The target is a bacterial acyl-CoA thioesterase, with this sequence: MADSREPTLRVTMLPRDTNALGTIFGGVILSHIDLAGGVAAAREARRHFVTRAMREVEFIAPVYVGDVVSFYTSLQRRGTTSLTIRVEVEAERFNEPGHNVQVTAAEVVYVAIDEAGKPLSVR

The starting minibinder has this sequence: GLRFYPEPPDEVTDLYDNYVYARAYVEQLDRELNFRDLFENEGVEEIEVTFDFANGRIFIVRVYMDSEGRIKMSIEIKRRPPGQPR

This is the structural model for those sequences.
């Protein structure tokens, strides 16, 4: 029985997102990290968020076409107008079902804003 | 620290493409300069790359080595102030 937490985002990587060697461009992964973190932030507070910053750990493993990539989120810090979301990224290899490798981990900072772009409290 | 100011193409205009372009540029710089060697042997504390995208987003990417010898990257995202040209 698999005992796994639910990811915030899970995607299968497509051929159009790869370099010539079949490795998915790292920037694609960063874009998905931002998206997953934003979903998590919205669950913490019903606000419109903009991404202020991302801190990424060095990529531990590559991602290949056909891998199923899962993005797991958790709240790290709640500031006055910001939330810091940790995003852990795992890939399940197409040819090794059930085998997950850690791709990277990042912390993303989101700032809540009003319609004029002015920071709002997240408390 | 070393600082770089590339000029992204005008067609790089959505957030997805901003991430893809910025990461690829930094990776190419690493292949050309060898960031680990710069940090370990050349006294460089930080590499900073600023991308001023046509969509008004500014990415400030900083690459550095932490106390455990891991190379880390941070991205700060700003908006170009209203009325200022690129």
């Amino acid at each position: 029985m698999a005992d796994s937490r639910e990811p915030t985002l899970r995607v299968t990587m497509l051929p159009r997102d790869t370099n010539a060697l079949g490795t998915i461009f790292g920037g694609v992964i960063l874009s998905h990290i931002d998206l997953a973190g934003g979903v998590a932030a919205a669950r913490e507070a019903r606000r419109h968020f903009v991404t202020r910053a991302m801190r990424e750990v060095e990529f531990i493993a590559p991602v290949y076409v056909g891998d199923v990539v899962s993005f797991y989120t958790s709240l790290q810090r709640r500031g006055t107008t910001s939330l810091t979301i940790r995003v852990e990224v795992e890939a399940e290899r197409f040819n090794e079902p059930g085998h997950n490798v850690q791709v990277t981990a990042a912390e993303v900072v989101y700032v809540a804003i009003d319609e004029a772009g002015k920071p709002l409290s997240v408390r | 620290g070393l600082r770089f100011y590339p000029e992204p193409p005008d067609e790089v205009t959505d957030l997805y493409d901003n991430y893809v372009y910025a990461r690829a540029y930094v990776e190419q710089l690493d292949r050309e300069l060898n960031f680990r060697d710069l940090f370990e042997n050349e006294g460089v504390e930080e590499i900073e790359v600023t991308f001023d995208f046509a969509n008004g987003r500014i990415f400030i990417v900083r690459v550095y080595m932490d106390s455990e010898g891991r190379i880390k990257m941070s991205i700060e995202i700003k908006r170009r102030p209203p009325g200022q040209p690129r």

All structures and outcomes here are computed rather than measured, with each effect drawn from a comparison of predicted interfaces.

What happens when the starting design takes Y19T/R36N, one substitution in each of its first two helices? The mutant comes out far behind in the prediction. The binder's Tyr19 lies against the target's Leu30, Ser31, Asp34 and Met54 and hydrogen-bonds to Asp34, while the binder's Arg36 has no lasting contact. The mutant cannot be placed reliably, so we can only infer that threonine is too short to fill the ring's place.

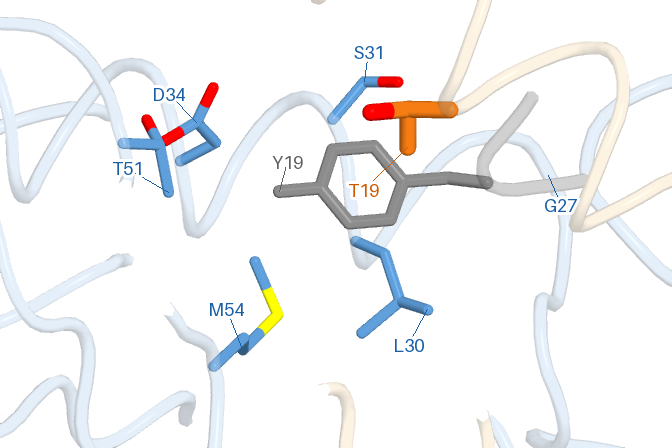
Y19T is shown with the old side chain in gray, the new one in orange, and target residues including Leu30, Asp34 and Met54 in blue. In every panel, a dashed line is a polar contact in that particular model; a bond that most other predictions lack is treated as absent in the text.

How does the start respond to R23I/I75W, in helix 1 and strand 4? It falls far behind. Ile23 keeps arginine's contacts with the target's Gly26, Gly27 and Leu30 but no longer reaches Phe59. Trp75 retains the backbone hydrogen bond to the target's Met54 and adds packing against Leu30 and Met54. Yet the binder's Tyr16 and Ser74 lose their packing against target Ser31 and Arg55, respectively, so the bulky indole may be nudging the partners apart.

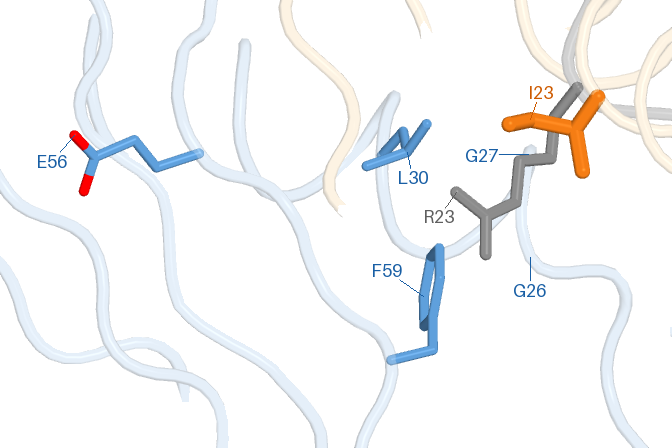
R23I is shown beside the target's Gly26, Gly27, Leu30 and Phe59.

What if strand 4 alone changes, with I71H/M73Q/S74K? The prediction puts this mutant a long way behind the start. Originally, the binder's Ile71 grazes target Glu58, Met73 pairs its backbone with target Glu56, and Ser74 rests against target Arg55. The mutant has no trustworthy docked arrangement. Lysine beside that arginine could bring charge repulsion, but the three substitutions cannot be judged separately.

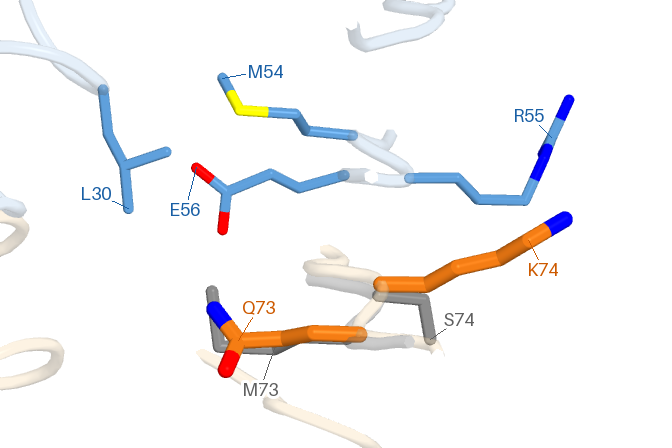
M73Q/S74K is laid onto the earlier design's pose, near the target's Met54, Arg55 and Glu56.

Where does Y19M/S74K land? It also comes out far behind the start. Met19 touches the target's Asp34 and Met54 but gives up Leu30, Ser31 and the hydrogen bond, while Lys74 stays against target Arg55. The binder's Tyr16 and Val20 both lose target Val28, and Tyr16 loses its bond to target Asp17. Strand 4 gains some packing, apparently too little to offset a loosened helix.

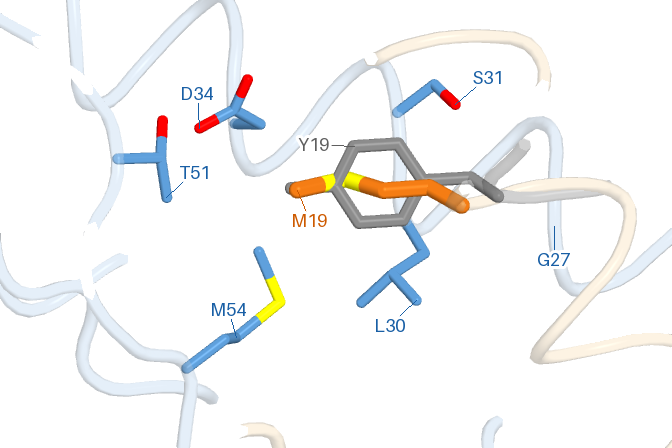
Y19M is shown among the target's Leu30, Ser31, Asp34 and Met54.

And what of Y16A/I75E? This pair trails the start by a wide margin, with no dependable placement on the target. Alanine removes the binder ring that covers target Val28 and Ser31, along with the hydroxyl that bonds to target Asp17. Glutamate at binder position 75 would put a charge near the target's nonpolar Leu30 and Met54. Either change could plausibly be costly.

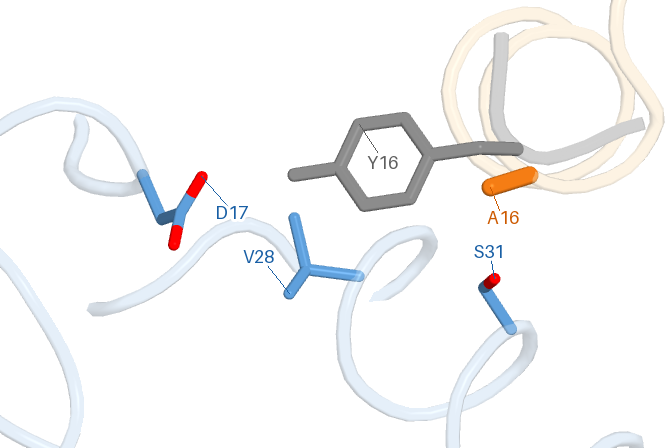
Y16A is overlaid on the earlier design's pose, with the target's Asp17, Val28 and Ser31.

What do two smaller side chains do, in V20A/I75S? They leave the mutant far behind in the prediction. The binder's Val20 sits against target Gly27 and Val28, whereas alanine only brushes Gly27. Ser75 keeps the backbone hydrogen bond to target Met54. Since that pairing survives, the likely cost is lost nonpolar bulk, either at the interface or within the binder.

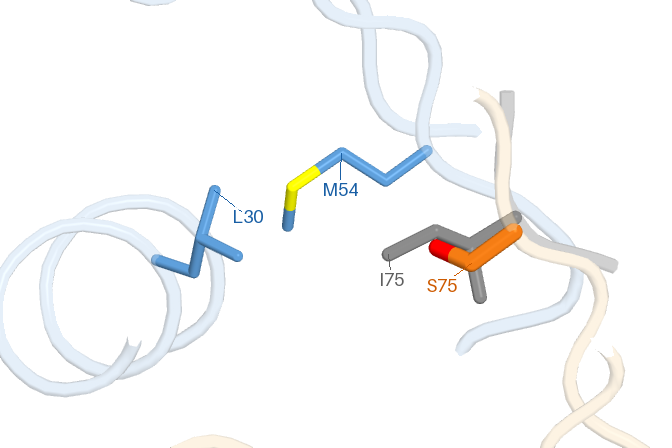
I75S is shown next to the target's Leu30 and Met54.

How does Y19M/M73N compare with the start? It finishes far behind. This time Met19 reaches the same target residues as tyrosine, though without the hydrogen bond to Asp34. Asn73 makes backbone bonds to target Val57 as well as Glu56, while the binder's Ser74 slips off target Arg55. These modest shifts do not fully explain so large a drop, although a flexible methionine may be a poor substitute for a flat ring.

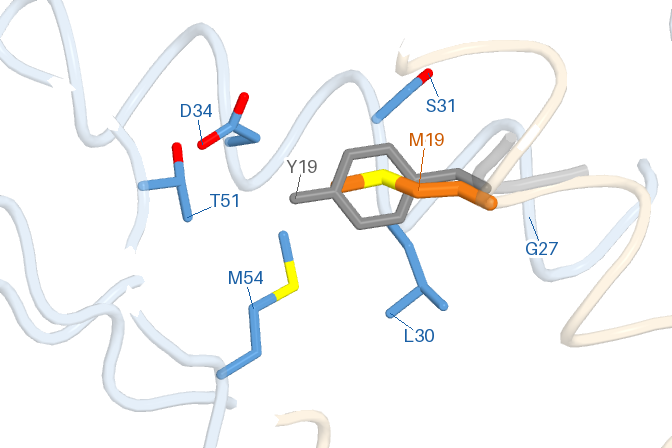
Y19M is drawn with target residues including Gly27, Leu30, Asp34 and Met54.

What comes of I75L/I77A, which keeps both strand positions nonpolar? The mutant comes out far behind the start. Both positions hold their backbone bonds, to target Met54 and Arg52 respectively, and the binder's Met73 even gains contact with target Leu30. Ala77, however, loses isoleucine's packing against target Thr51. Beta-branched residues also favor strand geometry, so removing both isoleucines may make this edge less stable.

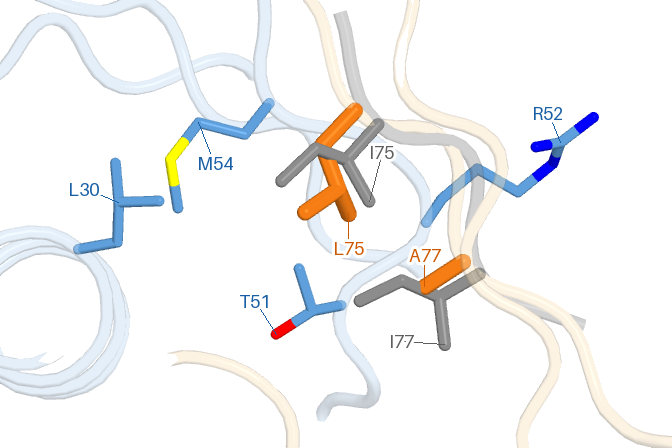
I75L/I77A is shown along the target's Leu30, Thr51, Arg52 and Met54.

What should we expect from Y19T/S74W? The prediction ranks it far behind the start and settles on no reliable complex. Threonine again replaces the binder ring that spans target Leu30, Asp34 and Met54, while tryptophan puts a large group where serine meets target Arg55. Both mutants carrying Thr19 fare badly, which casts suspicion on that substitution without isolating it.

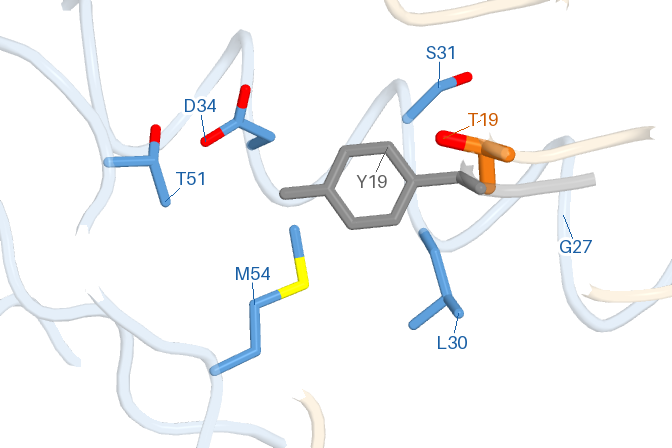
Y19T is shown facing the target's Leu30, Ser31, Asp34 and Met54.

How about E27D/I75Y/E76N? It too lands far behind, so the start remains the working design. Before the change, the binder's Glu27 only skims target Gly26, and Glu76 skims target Arg52 and Ala53. Ile75 is more closely engaged, through its backbone bond to target Met54, and tyrosine might crowd that spot. Without a credible model of the mutant complex, this remains a guess.

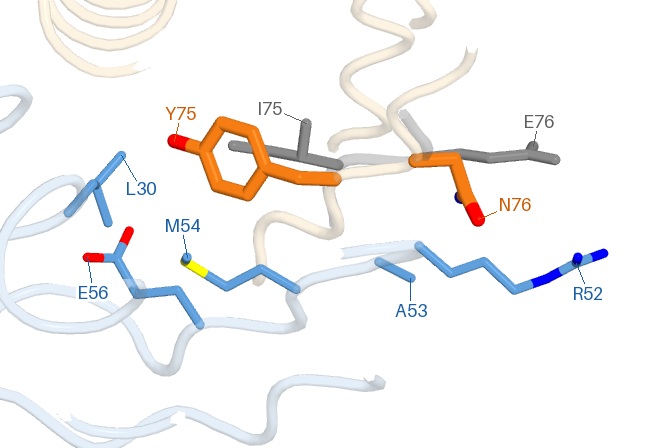
I75Y/E76N is superimposed on the earlier design's pose, near the target's Leu30, Arg52, Ala53 and Met54.

What happens with Y19F/R23M, a turn apart on helix 1? This mutant comes out ahead in the prediction and becomes the working design. Phe19 keeps tyrosine's packing partners without the bond to target Asp34, suggesting that the ring matters more than the hydroxyl. Met23 covers the target's Gly26, Gly27, Leu30 and Phe59 as arginine did, and an uncharged chain probably suits this largely nonpolar patch better.

Elsewhere, the binder's Glu27 gains a hydrogen bond to the backbone of target Gly26, and target Glu56 gains a hydrogen bond from binder Tyr64 and a salt bridge from binder Lys72. The binder's Tyr16, Val20 and Ser74 each give up some packing. Neither substitution can take the credit alone.

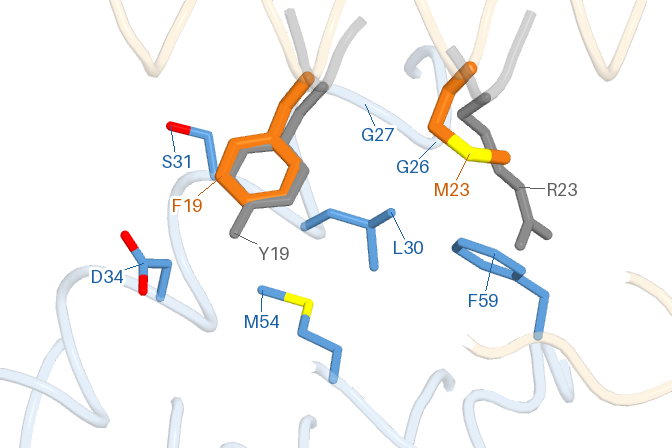
Y19F/R23M is shown against the target's Gly26, Leu30, Asp34, Met54 and Phe59.

On this new background, what does M73Q/S74D do? It comes out about level, and the working design is unchanged. Gln73 loses methionine's packing against target Val57 but makes backbone bonds to both Glu56 and Val57. Where serine made only glancing contact, Asp74 lies against target Arg55 and hydrogen-bonds to the backbone of target Glu56. The binder's Tyr16 and Arg70 gain packing while Met23 loses target Phe59, so gains and losses may cancel.

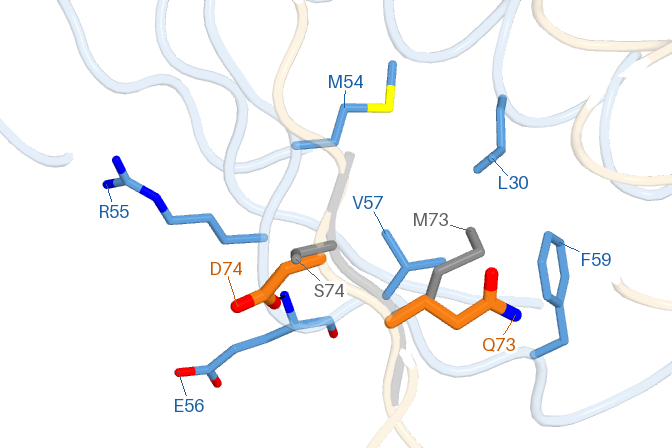
M73Q/S74D is shown beside the target's Met54, Arg55, Glu56 and Val57.

Where does P6V/F19Y/S74N stand? The prediction places it ahead, and all three substitutions pass into the working design. Tyr19 regains the hydrogen bond to target Asp34 and also reaches Gly27. Asn74 rests against target Arg55 and bonds to the backbone of Glu56, a natural job for a short amide. The binder's Arg70 picks up target Glu58, while Met23 lets go of target Phe59. Position 6, on the binder's first strand, has no consistent target contact either way. The added hydrogen bonds are a plausible explanation, though no substitution is tested alone.

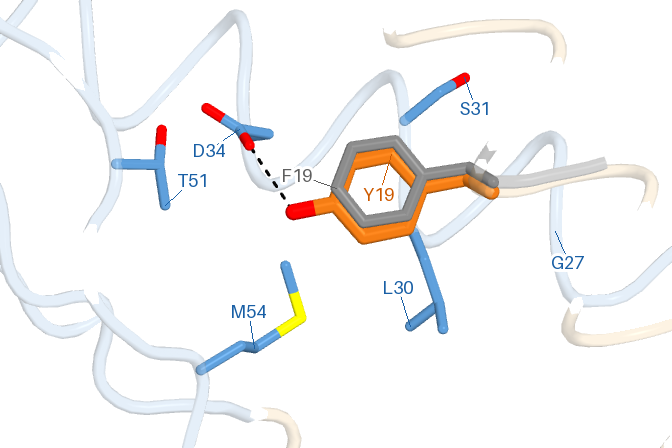
F19Y is shown with the target's Gly27, Leu30, Ser31, Asp34 and Met54.

What follows from Y19A/N74Y/I75M? The mutant drops far behind the working design. Ala19 scarcely reaches the target's Gly27 and Ser31 and loses Leu30, Asp34 and Met54 altogether. Tyr74 lies against target Ala53 and Arg55 but lacks asparagine's hydrogen bond, and Met75 preserves the backbone pairing with target Met54. The space vacated by the ring at binder position 19 is probably a major cost.

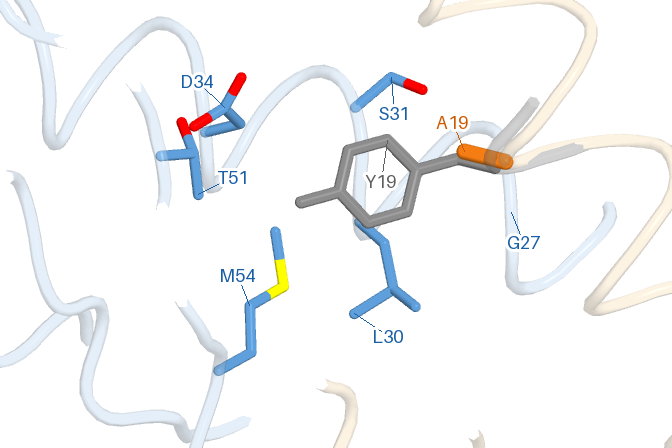
Y19A is shown amid the target's Gly27, Leu30, Ser31 and Asp34.

And if Ile75 is left in place, with Y19A/N74Q? This mutant still comes out far behind. Of tyrosine's target partners, Ala19 keeps only Gly27. Gln74, just one methylene longer than asparagine, loses the bond to the target's Glu56 backbone and merely grazes Met54 and Arg55. The binder's Ile75 gains packing against target Met54, which seems unable to make up for the missing ring and hydrogen bonds.

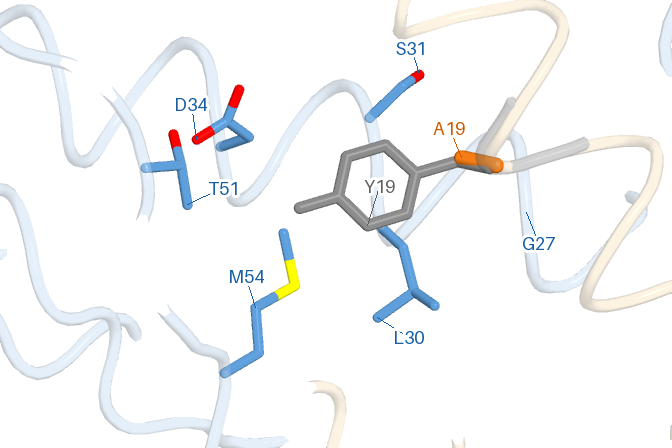
Y19A is drawn with target residues including Gly27, Asp34, Thr51 and Met54.

How does Y16K/R70N/E76Y fare? It runs about even with the working design in the prediction and is not carried forward. Lys16 replaces tyrosine's hydrogen bond to target Asp17 with a salt bridge, and its long chain still covers target Val28 and Ser31. Asn70 keeps contact with target Glu58, and Tyr76 settles against target Ala53. However, the binder's Tyr64 and Lys72 lose their polar links to target Glu56, perhaps offsetting any benefit.

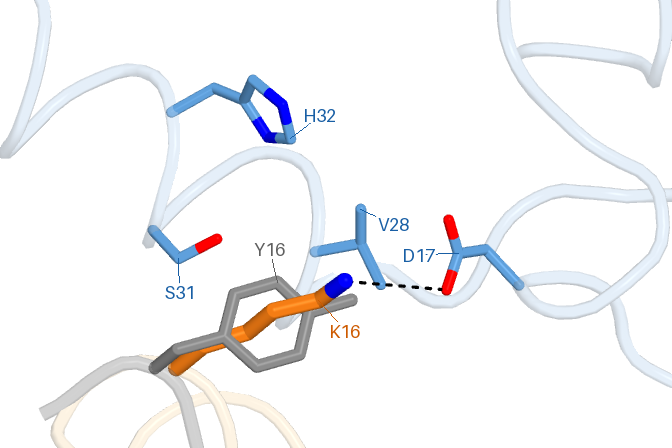
Y16K is shown near the target's Asp17, Val28, Ser31 and His32.

The best design of the series differs from the start by P6V/R23M/S74N and comes out far ahead of it, with a confidently predicted interface. Its sequence is: GLRFYVEPPDEVTDLYDNYVYAMAYVEQLDRELNFRDLFENEGVEEIEVTFDFANGRIFIVRVYMDSEGRIKMNIEIKRRPPGQPR

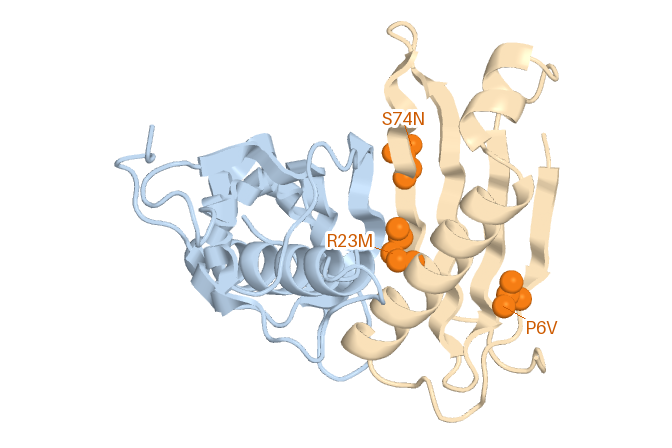
The whole final complex is shown with the target in pale blue, the binder in pale orange, and side chains that differ from the start as orange spheres.

So what does this target want from a binder? The predictions favor a helix laid against the target's Gly26 to Asp34 stretch, together with a strand paired along its Arg52 to Val57 backbone. Every mutant combines substitutions, so preferences at single positions are inferences.

On the binder's helix, the predictions favor an aromatic ring at 19, where tyrosine can also bond to target Asp34, along with valine at 20 and a flexible, nonpolar methionine at 23. Position 16 appears to need a side chain that covers target Val28 and offers a polar tip to Asp17, as tyrosine and lysine both do.

On the binder's strand, they favor isoleucine at 75 and 77, and a short polar residue at 74, such as asparagine, that can reach the target's Glu56 backbone. Position 73 pairs through its backbone and can accept glutamine, while the binder's Tyr64 and Lys72 hold target Glu56. The predictions argue against losing the ring at 19, trimming 16, 20 or 77 to alanine, putting a long or bulky side chain at 74, and replacing Ile75, even when its backbone hydrogen bond survives.